User: The target is a kinase from Paramecium, possibly a single domain of it.

Target sequence: MSLQQQLQQAFFEQQISGHSIFIKLNDGEFVAKSYSIENNNEQNFYEWIQQIDGYQEFFSQYNGVVILEKSQQLSNQQTINSQQQWLNSLISKRYNPNNTKYLLLENLTQNSQNLRILDLKLGYTVHKESHVQRYENSTSSKIGLRICGMKIQENNELVIFKDKHWGRTISVEELVESLKTFFNLKNRNSKLSFKLEILKEAIDKIESLKQFITNHCKQVISWQGTSLLLIYRDDNDFKIKLIDFSNTKVDPESTEINAEIIKALNSLQDIIKQI

Starting minibinder: GEEAKEEFLAVLREAMLEPSVEEARRRVEAAFDELAAQGDPDQERRLLSAFAQFLFELQGGGFGSSDDEPDDPIQKALYEVLQSFSKRYEARVS

Modelled complex:
């Protein structure tokens, strides 16, 4: 049985229990991420990117989709517990209740004893008119980056949580200070050599991501709304991942790299070099 | 010992379904204060951690929930409650 088939089976089994807003699968290694049936952009992006060997270095591992019609879900249950009822109600409030599609993805933010997560929305401008002021009135228009969230967990306890609304209101100086906090640069007990090593690793991984995009992603004609997720786990495992492809566009005939994502990645790299 | 955490999480889930932002806020504030007052010195800190984790997961938990989703005014209000209670806790233990 393929991993996709195993995750699909686990997805249907977990629907009965209903204990989480996000359906975690295979002991939390994977998630079922819901999205609107009217928007297939992220599914199409993952169907395309998974054809590139080694894409998992910079993207969540993609394991297909599950489509759960509301009538099928209800017909498979005789009694729904209160947590499952709550989840169904929240989904109905936030999403189209007739059909729910789920992407089966690697869980990039699986909890651990020490976990640091920073979500950086990439881009100087946006085409979506409802979001224009969000970019113009934030750090996005100035440096091509905006914090959409930051979570720092130490010894299994949350130390810092900053949400997307806070990220929209901060200055460039506050964003730079948040990067220093994310990299633990203000810890007086940490050696300078260790601090410089993680910054060098971040610079190098961003350079590798730019090369991956240049070498393999010329068909992506729009990266609108994508984020770079910085993940620093247990003080020894640093990763960067691109996420949030609901507004990306792929054109098989494209031969030119979309320069806007490279410009944003250069801006981040330059900021890290100067901390 | 984690019964207070699960009771608070249940209140958070119900608050997300309230028709009124002010009712959601009042219910969460009242439940937090009641549960934090129960005798365990570390309970307030554990409740704040559970509160933050709940809101982190609602924001998409780093899975790339679209920034395109309409802002949920109850979720925003509960973030403000979390920040207020976190500041109160930090002032008391500093």
């Amino acid at each position: 049985m393929s991993l996709q088939q195993q995750l699909q089976q686990a997805f249907f089994e977990q629907q009965i229990s209903g204990h989480s807003i996000f359906i975690k699968l295979n002991d939390g290694e994977f998630v079922a991420k819901s999205y609107s049936i009217e928007n297939n952009n992220e599914q199409n992006f993952y169907e395309w990117i998974q054809q590139i060997d080694g894409y998992q270095e910079f993207f969540s591992q993609y394991n297909g989709v599950v489509i759960l019609e509301k009538s099928q879900q209800l017909s498979n249950q005789q009694t729904i517990n209160s947590q499952q009822q709550w989840l169904n109600s929240l989904i109905s409030k936030r999403y189209n209740p007739n059909n729910t599609k789920y992407l089966l993805l690697e869980n990039l933010t699986q909890n651990s004893q020490n976990l640091r997560i920073l979500d950086l929305k990439l881009g100087y401008t946006v085409h979506k008119e409802s979001h224009v002021q969000r970019y113009e009135n934030s750090t996005s228009s100035k440096i091509g980056l905006r914090i959409c969230g930051m979570k720092i967990q130490e010894n299994n306890e949350l130390v810092i949580f900053k949400d997307k609304h806070w990220g929209r209101t901060i200055s460039v100086e506050e964003l730079v200070e948040s990067l220093k906090t994310f990299f633990n640069l203000k810890n007086r007990n940490s050696k300078l050599s260790f601090k410089l090593e993680i910054l060098k690793e971040a610079i190098d991984k961003i350079e590798s991501l730019k090369q991956f995009i240049t070498n393999h992603c010329k068909q992506v004609i729009s990266w609108q709304g994508t984020s770079l997720l910085l993940i620093y786990r247990d003080d020894n495992d640093f990763k960067i991942k691109l996420i949030d492809f609901s507004n990306t566009k792929v054109d098989p005939e494209s031969t030119e790299i979309n320069a806007e994502i490279i410009k944003a990645l250069n801006s981040l790299q330059d900021i890290i070099k100067q901390i | 010992g984690e019964e207070a955490k699960e009771e608070f999480l249940a209140v958070l889930r119900e608050a997300m379904l309230e028709p009124s932002v002010e009712e959601a806020r009042r219910r969460v504030e009242a439940a937090f204060d009641e549960l934090a007052a129960q005798g365990d010195p570390d309970q307030e800190r554990r409740l704040l951690s559970a509160f933050a984790q709940f809101l982190f997961e609602l924001q998409g938990g780093g899975f790339g929930s679209s920034d395109d989703e309409p802002d949920d005014p109850i979720q925003k209000a509960l973030y403000e409650v979390l920040q207020s209670f976190s500041k109160r806790y930090e002032a008391r233990v500093s």

Reply: All structures and outcomes here come from computational prediction, and none is confirmed by experiment.

User: Binder G62 grazes target T109, while binder D71 forms salt bridges with target K164 and R168 and rests on H165. After G62->M/D71->M, how well does this binder bind?

Reply: Probably less well, so the starting design remains the reference. M62 gains no real grip, and M71 keeps H165 but loses the salt bridges. Removing an acid from this basic patch is a plausible cause, though neither change is tested alone.

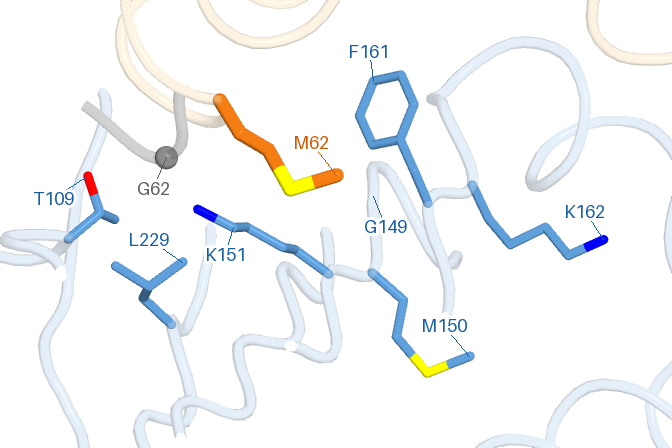
G62->M near target T109, K151 and F161, with the old side chain gray, the new one orange and target residues blue. Dashes in these pictures mark polar contacts in a single prediction; a bond that most other predictions lack is treated as absent in the text.

User: Binder E14 brushes target W86, and binder S49 hydrogen-bonds to the target's L158 backbone. Could E14->D/S49->R weaken the interaction?

Reply: Yes, it likely does, and both are dropped. D14 remains marginal, while R49 trades the backbone bond for a salt bridge with target E157. That may be too little compensation, since binder Q53 and Q59 also lose hydrogen bonds.

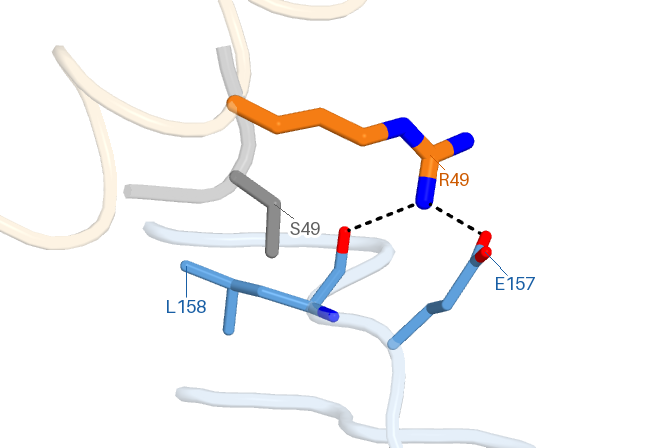
S49->R beside target E157 and L158.

User: Binder L55 leans on target F161, E57 pairs with target K24, D71 with target K164 and R168, and D72 lies near target K93 and R94. Is binding preserved in L55->V/E57->D/D71->E/D72->N?

Reply: No, it is predicted to fall, so the reference stands. V55 and D57 keep their partners, while N72 makes no lasting contact. E71 holds target K164 and H165 but misses R168. Both mutants at 71 lose that bridge, suggesting that aspartate's length matters along with its charge, although the other changes may contribute.

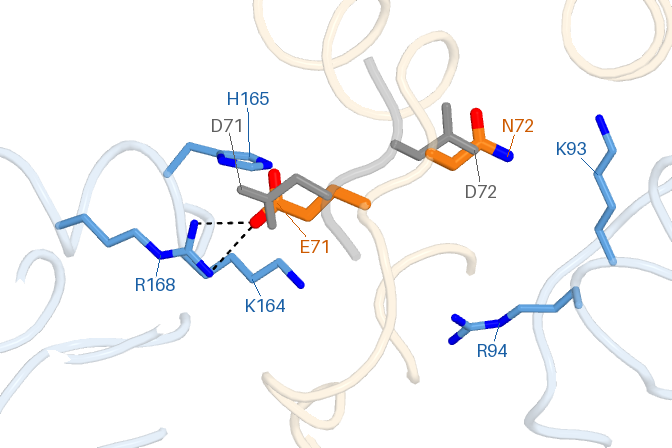
D71->E/D72->N with target K93, R94, K164, H165 and R168.

User: Binder Y79 lies against target F161 and D163. Any binding penalty from Y79->S?

Reply: None is predicted, and no bonus either, so the reference keeps Y79. Serine hydrogen-bonds to target D163 and touches H165, which may offset losing the ring.

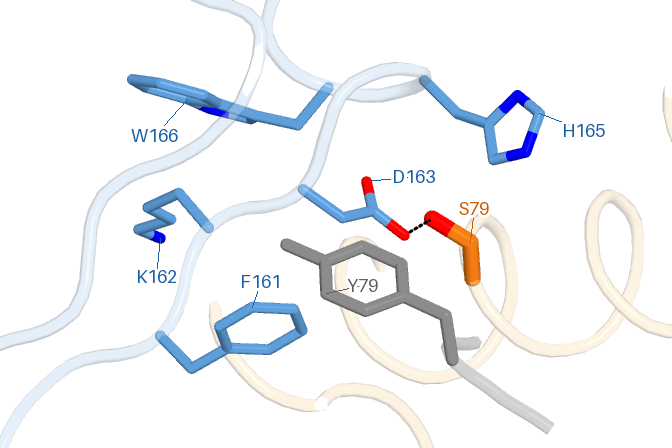
Y79->S near target F161, D163 and H165.

User: Binder M16 bonds through its backbone to target K93, and A52 touches target L158 and F161. E57 still pairs with target K24, and Y79 rests on target F161 and D163. Does M16->A/A52->N/E57->D/Y79->S do anything to binding at all?

Reply: Yes, it is predicted to strengthen it, and this mutant becomes the reference. A16 keeps the backbone bond, N52 touches target F161, D57 lets go of K24, and S79 again bonds to D163. Binder L58 now engages target L90 and R94. The third helix may sit better, but no single change can take the credit.

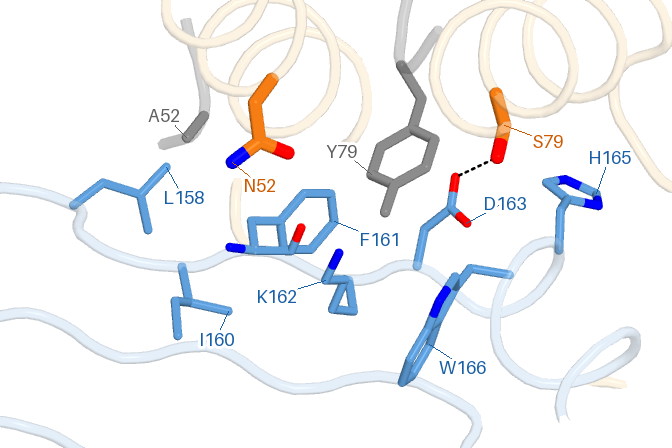
Y79->S/A52->N around target L158, F161, D163 and H165.

User: Binder Q53 touches target L158. Binder D67 rests on target K121 and C148 and forms salt bridges with R134, R146 and R168. Is binding lower or higher after Q53->K/D67->F?

Reply: Neither; the prediction is essentially the same, and the reference stays. K53 hardly reaches target L158. The binder shifts, and F67 settles against target residues including V126, H131 and N247, with backbone bonds to H131 and D244. These contacts may make up for the lost salt bridges.

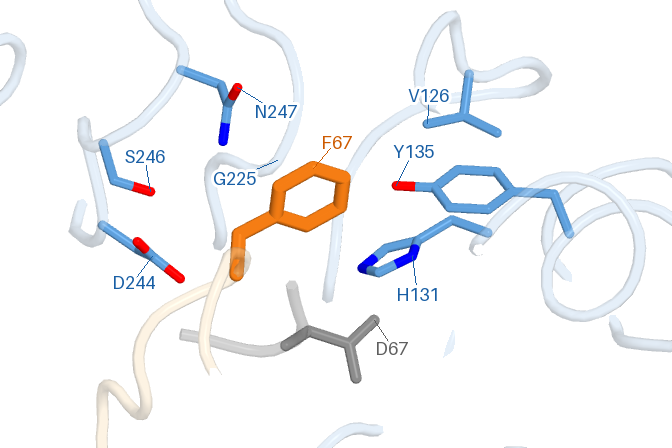
D67->F among target V126, H131, D244 and N247.

User: Binder L82 has no lasting contact with the target. After L82->Y, how well does this binder bind?

Reply: Probably better, and Y82 joins the reference. Tyrosine makes no lasting contact either, but binder N52 gains a hydrogen bond to the target's F161 backbone. The effect may be indirect, through packing within the binder; the contacts don't settle it.

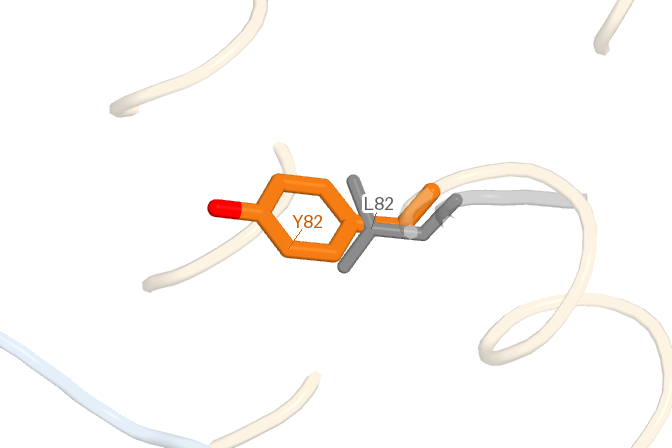
L82->Y, with no target residue close enough to draw.

User: Binder I74 only grazes target K93. Could I74->V weaken the interaction?

Reply: Unlikely; it should stay similar, and the reference keeps I74. Valine also just grazes the lysine, so one small hydrophobic side chain seems as good as another. Binder D72 gains a salt bridge with target R94, without evident benefit.

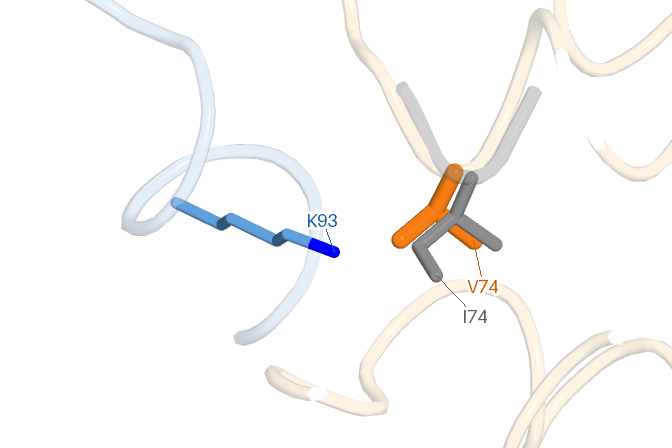
I74->V beside target K93.

User: Binder Q53 now only skims target L158, while D67 holds target R134, R146 and R168. Is binding preserved in Q53->Y/D67->Q?

Reply: No, it is predicted to drop, and neither is kept. Y53 rests on target L158. Q67 keeps target K121 and makes a backbone bond to D244, but loses the arginines. It may fare poorly because it offers neither aspartate's charge nor phenylalanine's broad packing, though Y53 could share the blame.

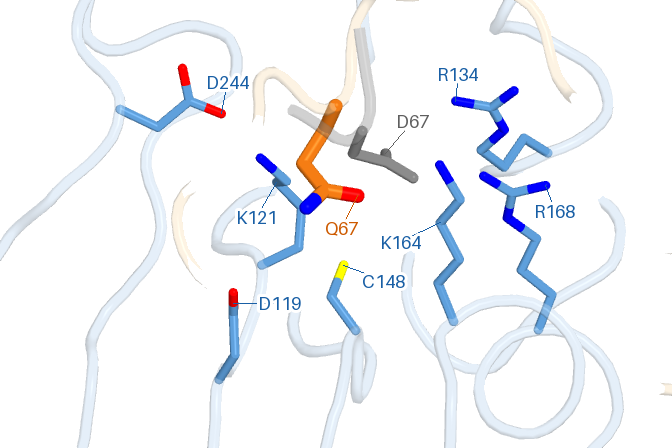
D67->Q near target K121, R134, R168 and D244.

User: Binder F56 sits against target K151, L158 and F161, and I74 grazes target K93. Any binding penalty from F56->H/I74->Q?

Reply: None; the prediction is a bonus, and this becomes the reference. H56 keeps the ring's contacts and adds a hydrogen bond to target K151, while Q74 bonds to target K93. Each gives a lysine a polar partner, a plausible benefit, though their shares can't be separated.

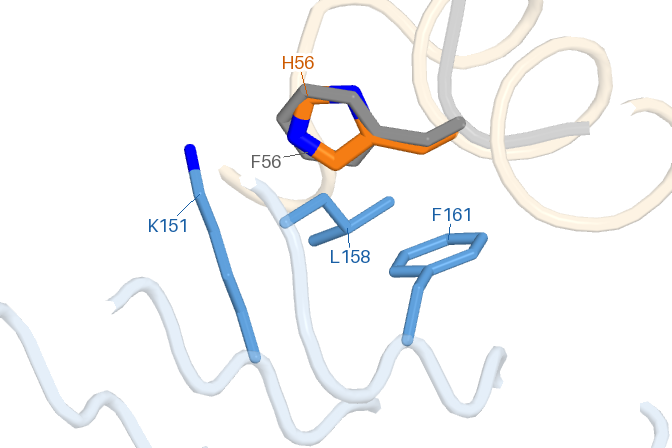
F56->H against target K151, L158 and F161.

User: Binder F63 rests on target T109 and I117. Binder Q83 touches target W166 and hydrogen-bonds to T169. Does F63->Y/Q83->M do anything to binding at all?

Reply: Not really, it is predicted to be neutral, so neither is kept. Y63 lies against target I117 and L229, and M83 against H165 and W166, without the T169 bond. The exchanges seem roughly even.

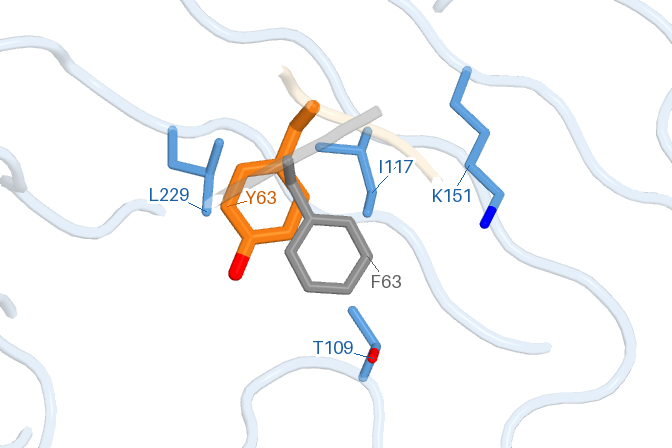
F63->Y near target T109, I117, K151 and L229.

User: Binder L58 touches target L90, G62 skims target F161, and F63 rests on target T109 and I117. Binder S79 contacts target D163 and H165. Is binding lower or higher after L58->Q/G62->F/F63->Y/S79->Y?

Reply: Much lower in the prediction, so the reference stands. The binder adopts a different pose. F62 takes over target T109 and I117, Y63 moves to F22, V31 and N107, and Q58 bonds to the H19 backbone. Y79 keeps serine's partners. Since Y63 was tolerated earlier, likelier causes are a bulky ring replacing the loop's glycine and the loss of leucine packing.

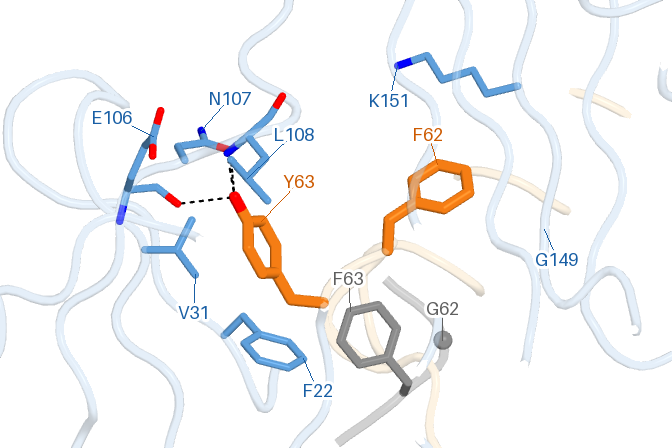
F63->Y/G62->F near target F22, V31, N107 and K151, with the reference binder superimposed.

User: Binder E14 barely reaches target W86. After E14->F, how well does this binder bind?

Reply: Probably about as well as before, and E14 stays. Phenylalanine finds no lasting target contact, so this position appears to contribute little.

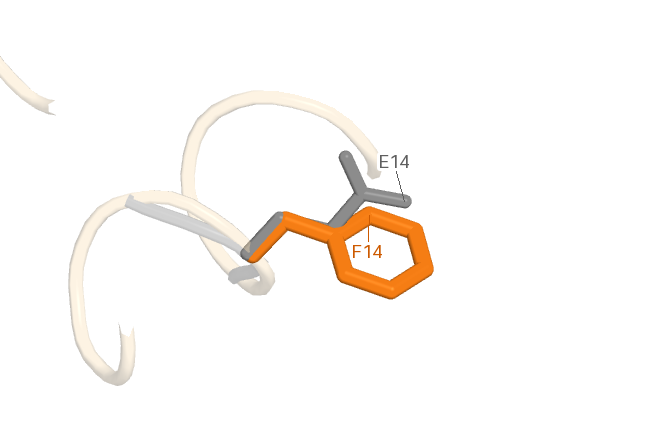
E14->F, with no target residue close enough to draw.

User: Binder N52 bonds to the target's F161 backbone, and L58 touches target L90. Binder Q59 and S79 both bond to target D163. Could N52->R/L58->Q/Q59->S/S79->Y weaken the interaction?

Reply: Yes, it likely does, and none is kept. The binder shifts: R52 lies along target L158 to F161, Q58 bonds to W86, S59's backbone bonds to R94, and Y79 spreads over F161 to D163 and W166. Both hydrogen bonds to D163 vanish, and the binder's first helix loses contacts with target W86, S89 and K93. These losses may outweigh the new packing.

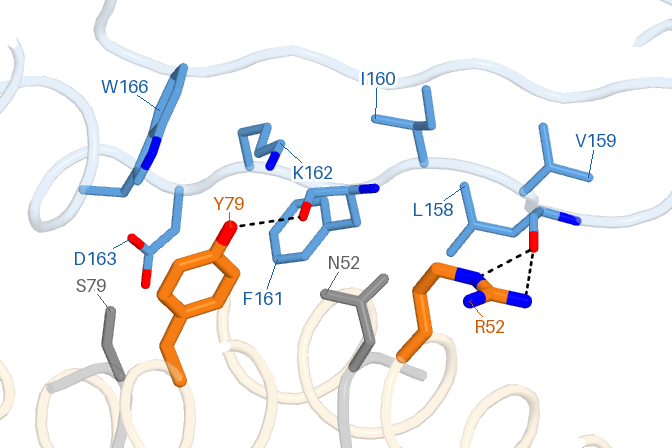
N52->R/S79->Y along target L158 to D163 and W166.

User: Which design comes out best overall?

Reply: The one carrying M16->A/A52->N/F56->H/E57->D/I74->Q/Y79->S/L82->Y. It is predicted to bind far better than the start, with a confidently modelled interface.

Final sequence: GEEAKEEFLAVLREAALEPSVEEARRRVEAAFDELAAQGDPDQERRLLSAFNQFLHDLQGGGFGSSDDEPDDPQQKALSEVYQSFSKRYEARVS

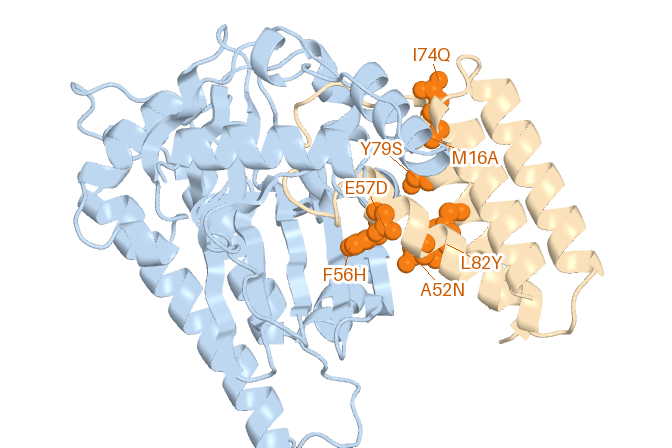
The final complex, with the target pale blue, the binder pale orange and changed side chains as orange spheres.

User: What does this target want from a binder?

Reply: The predictions favor hydrophobic binder residues L17, F54 and L58 against target W86 and L90, L55 against F161, and an aromatic ring at 63 against I117. They favor acids in the binder's loop: D67 for target R134, R146 and R168, D68 for K128, D71 for K164 and R168, and D72 for K93 and R94.

Polar side chains suit the remaining sites: binder N52 for the target's F161 backbone, H56 for K151, Q74 for K93, and Q59 and S79 for D163. Tyrosine at binder position 82 appears to help indirectly.

The predictions disfavor mutants that replace binder D71, put bulk at G62, or place glutamine at 58 or 67, although each of these appears only alongside other changes. Phenylalanine at 67 is tolerated in a shifted pose, so an acid is not the only option there.